# Binding a rotifer caspase-family protein

A phenylalanine near the end of the target chain stands out at this site, surrounded by side chains from a strand, a loop and a helix of the binder. The target is a caspase family p20 domain-containing protein from Bdelloidea, possibly just one domain of it, and its partner is an 84-residue minibinder. Every structure and binding effect here is computed, not measured.

Target sequence: MATLSGSMSKLHRKIALVIGNQSYSKRPLANSVNDANDLADALRIIGFQVTLGADCTHQKMANLIDDFADKIQDQDLVMFYFAGHGFQYKEQNYLLPVDADEKIKRETNIKFNSINAQETLESLSSQTSYVTIFILDCCREYLFDDTSKFRGAKSSGSGLHAMIAPGGTLLQFACAPGSLAADGGGQDRNGLYTKHLLKQISVPNKHVDLIFSSVGAEVYKESKGKQMPYRVSSVMIDDNIYLNAIDADSKRLPSPSSKRTPVPTTSCKPSGEHKPQPTLPKPSYSGNKTISFLSK

Starting binder: MRLRMDFSGVSPRHREVLRRAGFDPERYGGVLLRISEVEIILLRVLAAAADYDFPPDDREFLDDVIRQLREWLAEAREEERRAQ

This is the structural model for those sequences.
């Protein structure tokens, strides 16, 4: 049976903004910067262009989001990840910069000193994007010092409010809206949600819905039901969406038996060039580098 | 750009930690690795470090391995980009 497919899989540029905030003066978190750094590593390795922010002030977060939105092109696979504090205020979710403790003293300070999550999602969603994946790891309780100045926030309860998924969007909440989860206790390298995301995100040729359902199932199981990730999809693509699409021969680990520098004898009587443009020769940097690992 | 990894200063305990992370030092010591091969190793170490509840000494060792591989990759990617 002959198949009349396009044969060449359609490639989408993969671009991500990854932000982890933990060094809040009043309510520090234990894992959010490791979570962001490690996720950025994994995403880069599977071919994402990654913008990374760690312990961002309000100004830094706003600038990163604006700059990232400007980079988005037609048919991009777009990912946004935030780990840190978030809260509801008047049925809107706000993501907290690390300087929020010092700048938010009353309700009128919220809009200018935090990041509205729905507005961020909408600014990163484009009618021409392939898909937007929006991940909020905001499971810790956040309390303002003087609740009499925050009546709208207090009346909304703990955790995040439900969000609207614009067309072409996958929303991923590390906890169900209105829910909280315990901190990992300080000895874990990663938070529970991102721990399982790291195990799944790079799996080759795995459909994105299966990636996130596996994350959700493992988080729920490991937390003994106390943390239930929540997912909302408005994606209408009738095809598999892959974060790590590779063929069978890509990215294989080499045989460990080789102790010598590869010899270019396979260029087989090279008639002069693999490279038509040796305009920047760096022979002093063509040498190998060594890392010596040490136990302490 | 290539990386050679030297494990001669790694204790037997920490060699076992690396093995459990999917990164066998007896198999890869002294091997010259390309950027893409170092990336595969870092993915394995990250997944293992996230998954296991290591004692503090073992965790500190893994954190240092991750940091060194991350730093090398950043430098190697930058040099490769500038050579183009």
């Amino acid at each position: 049976m002959a198949t009349l497919s396009g044969s060449m899989s359609k490639l989408h540029r993969k671009i991500a903004l990854v932000i982890g905030n933990q060094s809040y003066s009043k309510r520090p978190l234990a894992n959010s910067v490791n979570d962001a750094n490690d996720l950025a590593d994994a995403l880069r390795i599977i071919g994402f262009q990654v913008t990374l922010g760690a312990d961002c002030t309000h100004q830094k977060m706003a600038n990163l989001i604006d700059d990232f939105a400007d980079k988005i092109q037609d048919q991009d696979l777009v990912m946004f990840y935030f780990a840190g504090h978030g809260f509801q205020y008047k049925e809107q979710n706000y993501l907290l910069p690390v300087d929020a403790d010092e700048k938010i003293k009353r309700e009128t300070n919220i809009k200018f000193n935090s990041i509205n999550a729905q507005e961020t999602l909408e600014s990163l969603s484009s009618q021409t994007s392939y898909v937007t994946i929006f991940i909020l790891d905001c499971c810790r309780e956040y309390l303002f010092d003087d609740t009499s100045k925050f009546r709208g926030a207090k009346s909304s309860g703990s955790g995040l409010h439900a969000m609207i998924a614009p067309g072409g969007t996958l929303l991923q909440f590390a906890c169900a809206p209105g829910s909280l989860a315990a901190d990992g206790g300080g000895q874990d390298r990663n938070g529970l949600y991102t721990k399982h995301l790291l195990k799944q995100i790079s799996v080759p040729n795995k459909h994105v819905d299966l990636i996130f359902s596996s994350v959700g199932a493992e988080v729920y199981k490991e937390s003994k039901g106390k943390q239930m990730p929540y997912r909302v999809s408005s994606v209408m693509i009738d095809d598999n969406i892959y974060l790590n699409a590779i063929d069978a021969d890509s990215k294989r680990l080499p045989s460990p038996s080789s102790k010598r520098t590869p010899v270019p004898t396979t260029s087989c009587k090279p008639s002069g060039e693999h490279k038509p443009q040796p305009t920047l020769p760096k022979p002093s940097y063509s040498g190998n580098k060594t890392i010596s690992f040490l136990s302490k | 750009m290539r990386l050679r990894m030297d494990f001669s200063g790694v204790s037997p305990r920490h060699r076992e930690v690396l093995r459990r992370a999917g990164f066998d030092p007896e198999r890869y010591g002294g091997v010259l690795l390309r950027i893409s091969e170092v990336e595969i190793i870092l993915l394995r170490v990250l997944a293992a470090a996230a998954d296991y509840d290591f004692p503090p000494d073992d965790r500190e060792f893994l954190d240092d391995v991750i940091r060194q591989l991350r730093e090398w990759l950043a430098e190697a990617r930058e040099e490769e980009r500038r050579a183009q």

That phenylalanine is Phe293. The binder's strand pairs with the target segment leading up to it, helix 2 lies against target helices bearing Ile45 and Lys199, and helix 3 reaches target Arg189 and Lys289. Each mutant is made from the best design so far and compared with it.

## Helix 2 and the flanking contacts

With D53A+V65N, predicted affinity decreases. Binder Ala53 removes a negative charge near target Asp188 and only grazes Gln187. Binder Asn65 still meets target Phe293, but a polar amide probably suits that ring less than valine does. The binder also shifts, its Leu3 and Gln68 leaving target Ile291. Either substitution could be responsible, and neither is kept.

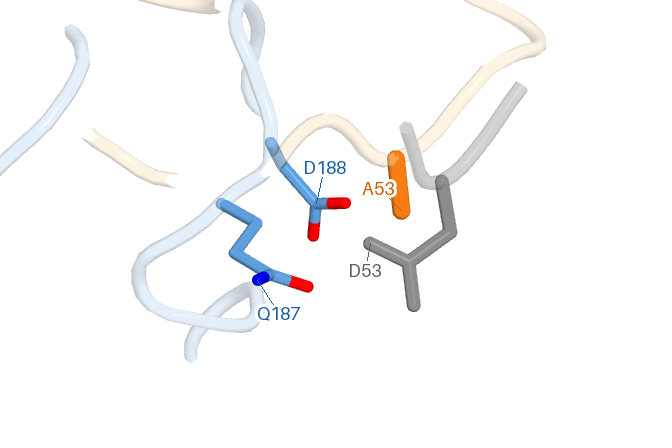
D53A beside target Gln187 and Asp188, with the old side chain gray, the new one orange and target residues blue. Here and below, any dashes link polar atoms that lie close in one sampled model; some don't hold up in repeat predictions, and the text doesn't count them.

R27L+A47L is predicted to weaken binding greatly. Binder Arg27 rested on target Pro256, whereas Leu27 merely brushes Pro204. Binder Ala47 grazed target Lys199, and the larger Leu47 finds no lasting partner. In the shifted pose, helix 2 loses contacts with target Ile45, Lys195 and Ser202, which may explain the cost. The starting design stays.

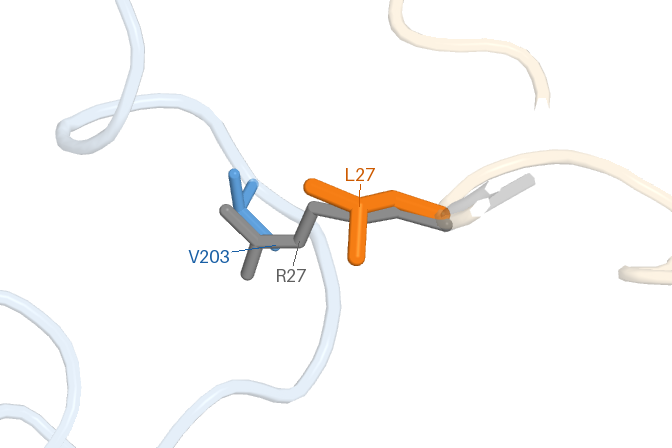
R27L near target Val203, with the old binder laid onto the new pose.

P12A+A47I is predicted to be helpful. The pose shifts, and binder Ile47 now rests against target Lys199, whose long hydrocarbon stem can accommodate a nonpolar neighbor. Leucine made no such contact in the previous mutant, so shape may matter as well as size. Binder position 12 has no stable target contact either way, but replacing proline could affect helix 1, so the credit cannot be divided. Both substitutions carry forward.

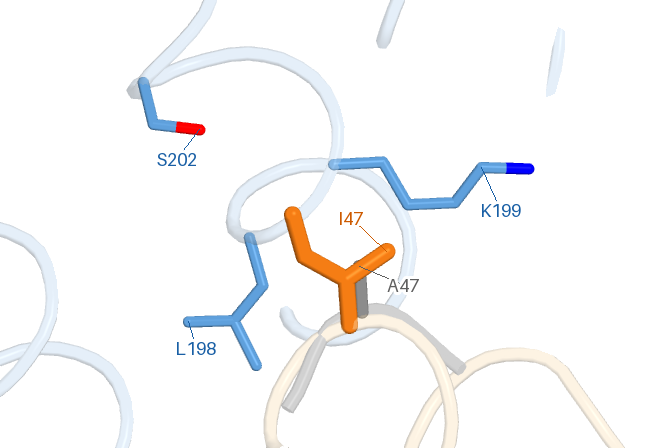
A47I with target Leu198, Lys199 and Ser202.

## The strand and the helical face

Predicted affinity falls sharply with R2Q+L42A+Q68K+R77M. No reliable pose emerges, so only the former contacts can guide us. Binder Leu42 lay against target Asp41 and Ile45, binder Gln68 against Ile291 and Phe293, and binder Arg77 against Arg44. Binder Arg2 bonded through its backbone, as glutamine also could, making lost side-chain packing the likelier explanation. The mutant is dropped.

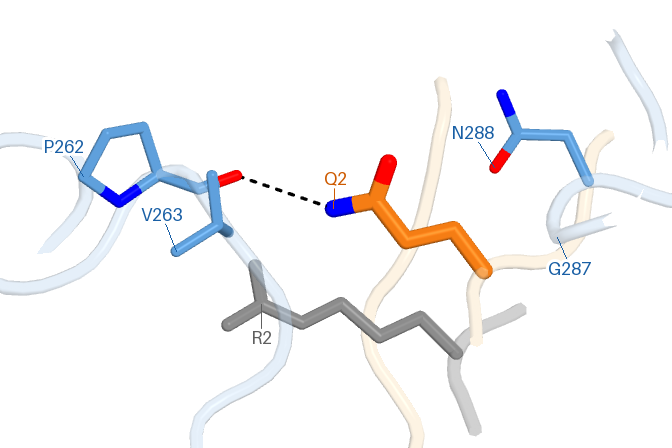
R2Q with target Pro262, Val263, Gly287 and Asn288.

F7M+A49I+D51S+R77G is predicted to be very damaging, and its placement is also uncertain. It removes the ring of binder Phe7 from target Phe293, and the charge with which binder Asp51 paired with target Lys199. It also adds bulk where binder Ala49 skimmed target Arg189. Glycine at binder position 77 gives up the side chain that met target Arg44 and may loosen helix 3. These effects cannot be separated, and nothing is retained.

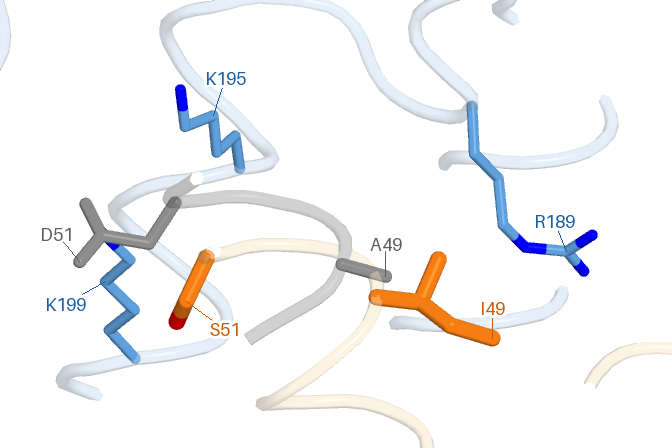
D51S and A49I with target Arg189, Lys195 and Lys199.

R2K+M5L is predicted to be harmless, leaving affinity about unchanged. Binder Lys2 keeps the backbone hydrogen bonds to target Gly287 and Lys289, and binder Leu5 takes over methionine's contact with target Phe293. Both substitutions preserve the local chemistry, but without a gain the best design so far stands.

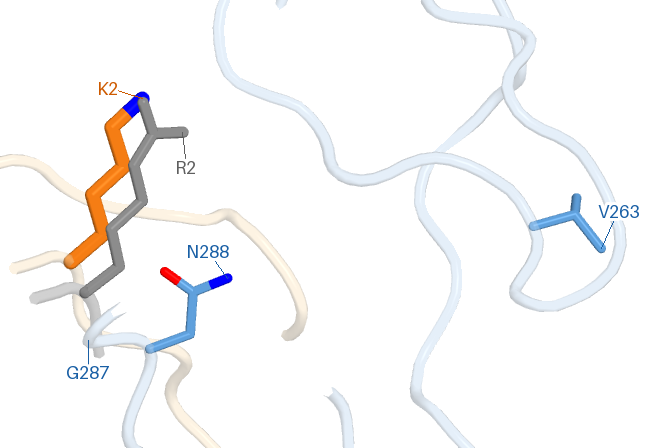
R2K with target Val263, Gly287 and Asn288.

For L33M+R34Q+E37Q+E75K, predicted affinity decreases steeply, and the binder cannot be placed with confidence. Binder Leu33 and Glu37 had touched target Pro254, while binder Arg34 had no regular partner. Binder Glu75 had formed a salt bridge with target Lys289, so lysine there plausibly turns attraction into repulsion, though the other substitutions may contribute. All are discarded.

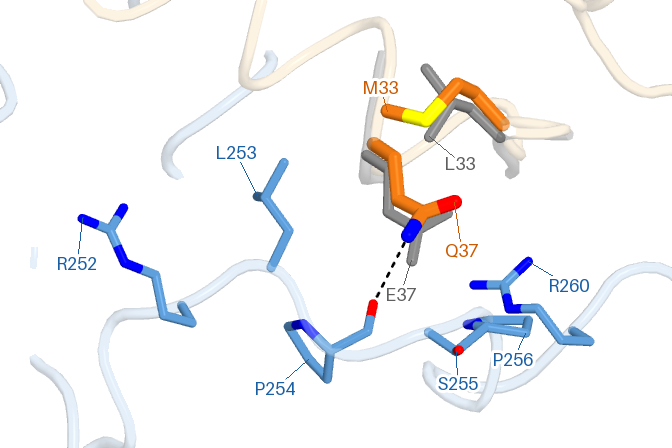
E37Q and L33M with target residues Arg252 to Pro256 and Arg260.

R2K+M5L+L18A+P55A is predicted to strengthen binding. Binder Lys2 still bonds to the backbone of target Lys289, though no longer to Gly287, and binder Leu5 meets target Phe293. Since that pair was neutral alone, the gain seems to require one or both alanines. Yet neither position holds a target contact before or after. The pose shifts, bringing binder Met1 onto target Lys289 while losing packing elsewhere, so the contacts do not explain the gain. This becomes the best design so far.

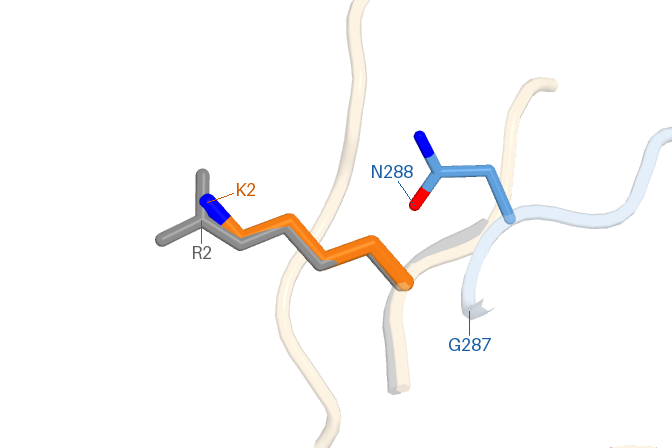
R2K near target Gly287 and Asn288, with the old binder laid onto the new pose.

## Helix 2 and the target's Arg189 loop

L46G+I47V is predicted to be severely harmful. Binder Leu46 had covered target Asp38 and Asp41, and binder Ile47 had reached target Lys199. The mutant has no trustworthy pose. Both substitutions remove packing surface, and glycine also tends to destabilize helices, so helix 2 may lose both fit and rigidity. Leucine and isoleucine stay.

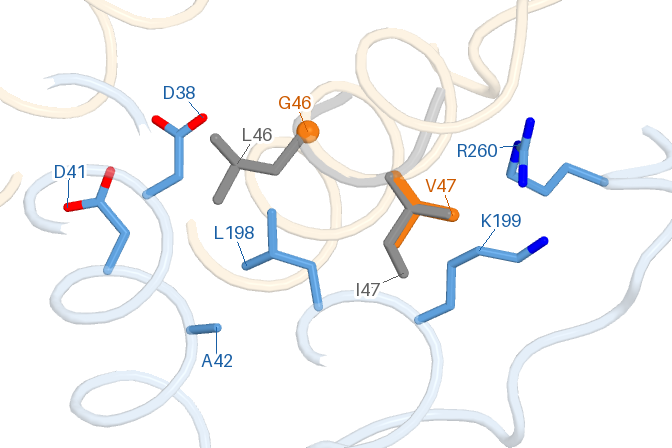
I47V and L46G laid onto the earlier design's pose, with target residues including Asp38, Asp41 and Lys199.

Predicted affinity decreases with L3F+G9N+L42T+A50N. Binder Asn50 keeps alanine's contact with target Lys195 and adds a hydrogen bond to Asn190, while binder Asn9 preserves the backbone bond to target Ser295. However, binder Phe3 loses target Thr290, and the shorter binder Thr42 loses target Asp41. Lost packing may outweigh the new hydrogen bond, and the mutant is set aside.

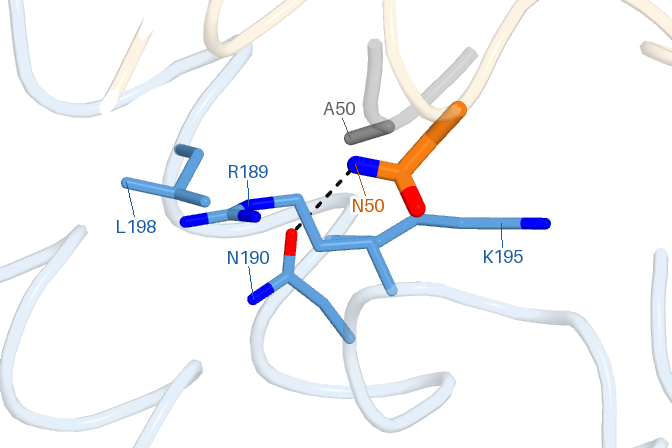
A50N with target Arg189, Asn190, Lys195 and Leu198.

F54L+D63N is predicted to be advantageous. Binder Asn63 hydrogen-bonds to target Arg189 where aspartate formed a salt bridge, and binder position 54 remains without a stable target contact. Elsewhere, binder Glu37, Ile40 and Tyr52 settle against target Pro254, Leu253 and Asp188, respectively, while binder Asp51 loses its salt bridge to target Lys199. Broader packing may more than repay the lost charge pairs. Both substitutions are kept, though their separate effects are unknown.

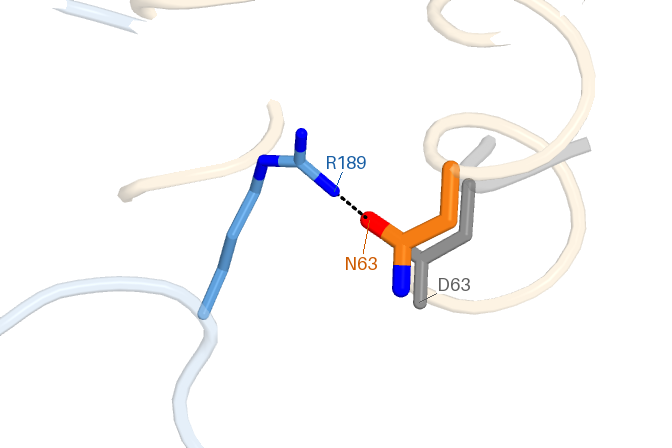
D63N beside target Arg189.

## The target's tail and neighboring surfaces

L5E+L32V is predicted to weaken binding substantially. Binder Val32 touches target Asn288 as leucine did, but binder Glu5 abandons target Phe293. The pose shifts, and binder Arg4 and Asp6 lose backbone bonds to target Lys289 and Ile291, respectively. Methionine and leucine both sit against the ring from position 5, so a charge there probably disturbs the strand pairing. The mutant is not kept.

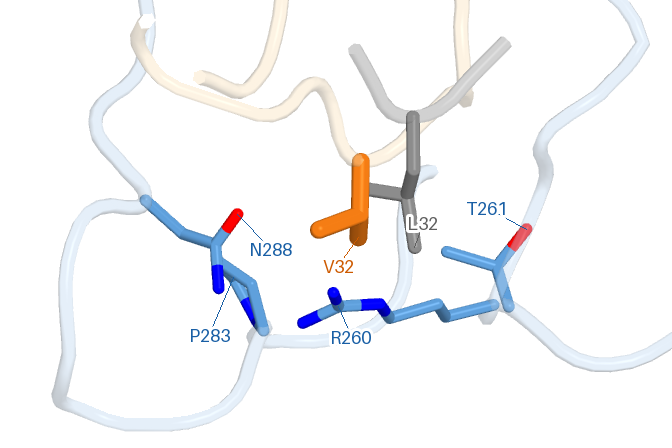
L32V with target Arg260, Thr261, Pro283 and Asn288.

V31A+A49Q is predicted to be harmful. Binder Gln49 makes fuller contact with target Arg189 than alanine did, but binder Ala31 loses valine's contact with target Lys259. Binder Tyr52 also loses its hydrogen bonds to the backbone of target Asn190 and Leu192. The losses appear to dominate, and the best design so far is unchanged.

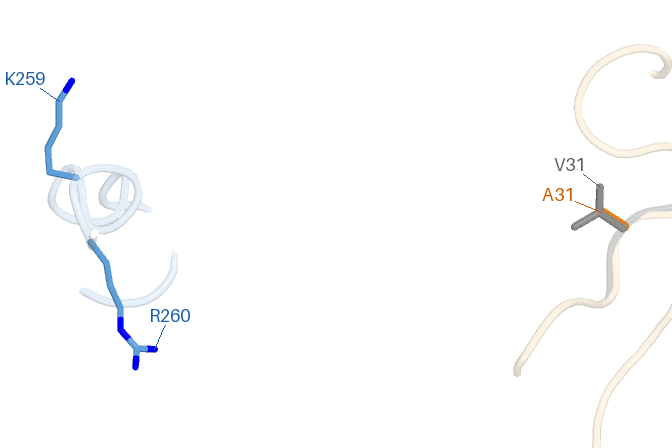
V31A with target Lys259 and Arg260.

With L46N+E75Q, predicted affinity decreases greatly. The binder shifts, and its Asn46 retains target Asp38 but loses Asp41. Binder Gln75 offers target Lys289 a hydrogen bond in place of a salt bridge. Both positions also changed in earlier mutants with large predicted losses, suggesting that leucine and glutamate suit them, although neither was changed alone. Neither substitution is adopted.

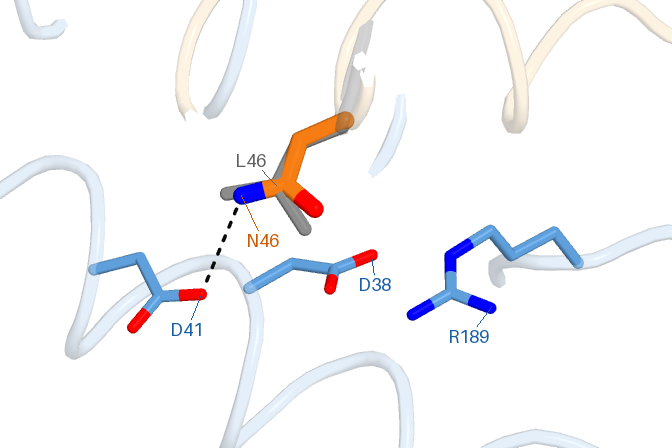
L46N with target Asp38, Asp41 and Arg189, the old binder laid onto the new pose.

## The whole interface

The best design overall carries R2K+M5L+P12A+L18A+A47I+F54L+P55A+D63N. It is predicted to bind far better than the start, with a confidently modelled interface.

Final binder: MKLRLDFSGVSARHREVARRAGFDPERYGGVLLRISEVEIILLRVLIAAADYDLAPDDREFLNDVIRQLREWLAEAREEERRAQ

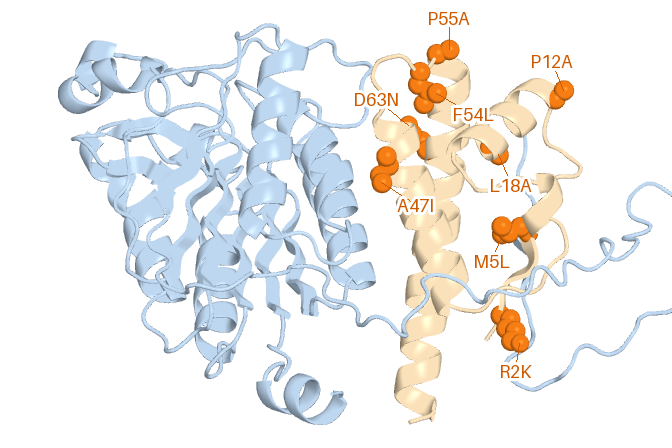
The final complex, with the target pale blue, the binder pale orange and side chains that differ from the start as orange spheres.

The predictions favor a binder whose strand and following loop pair with the target backbone from Lys289 to Ser295, and which surrounds target Phe293 with nonpolar side chains at positions 5, 7, 10 and 65. On binder helix 2, they favor leucines at 42 and 46 against the target helix bearing Asp38, Asp41 and Ile45, and isoleucine at 47 against target Lys199. On helix 3, they favor glutamate at 75 opposite target Lys289 and accept neutral asparagine at 63 beside target Arg189.

Because substitutions came in groups, these preferences are inferences. With that caution, the predictions argue against putting charged or polar residues at binder positions 5 and 65, shrinking the nonpolar side chains of helix 2, neutralizing or reversing the charge at 75, and giving up established packing for an isolated polar contact.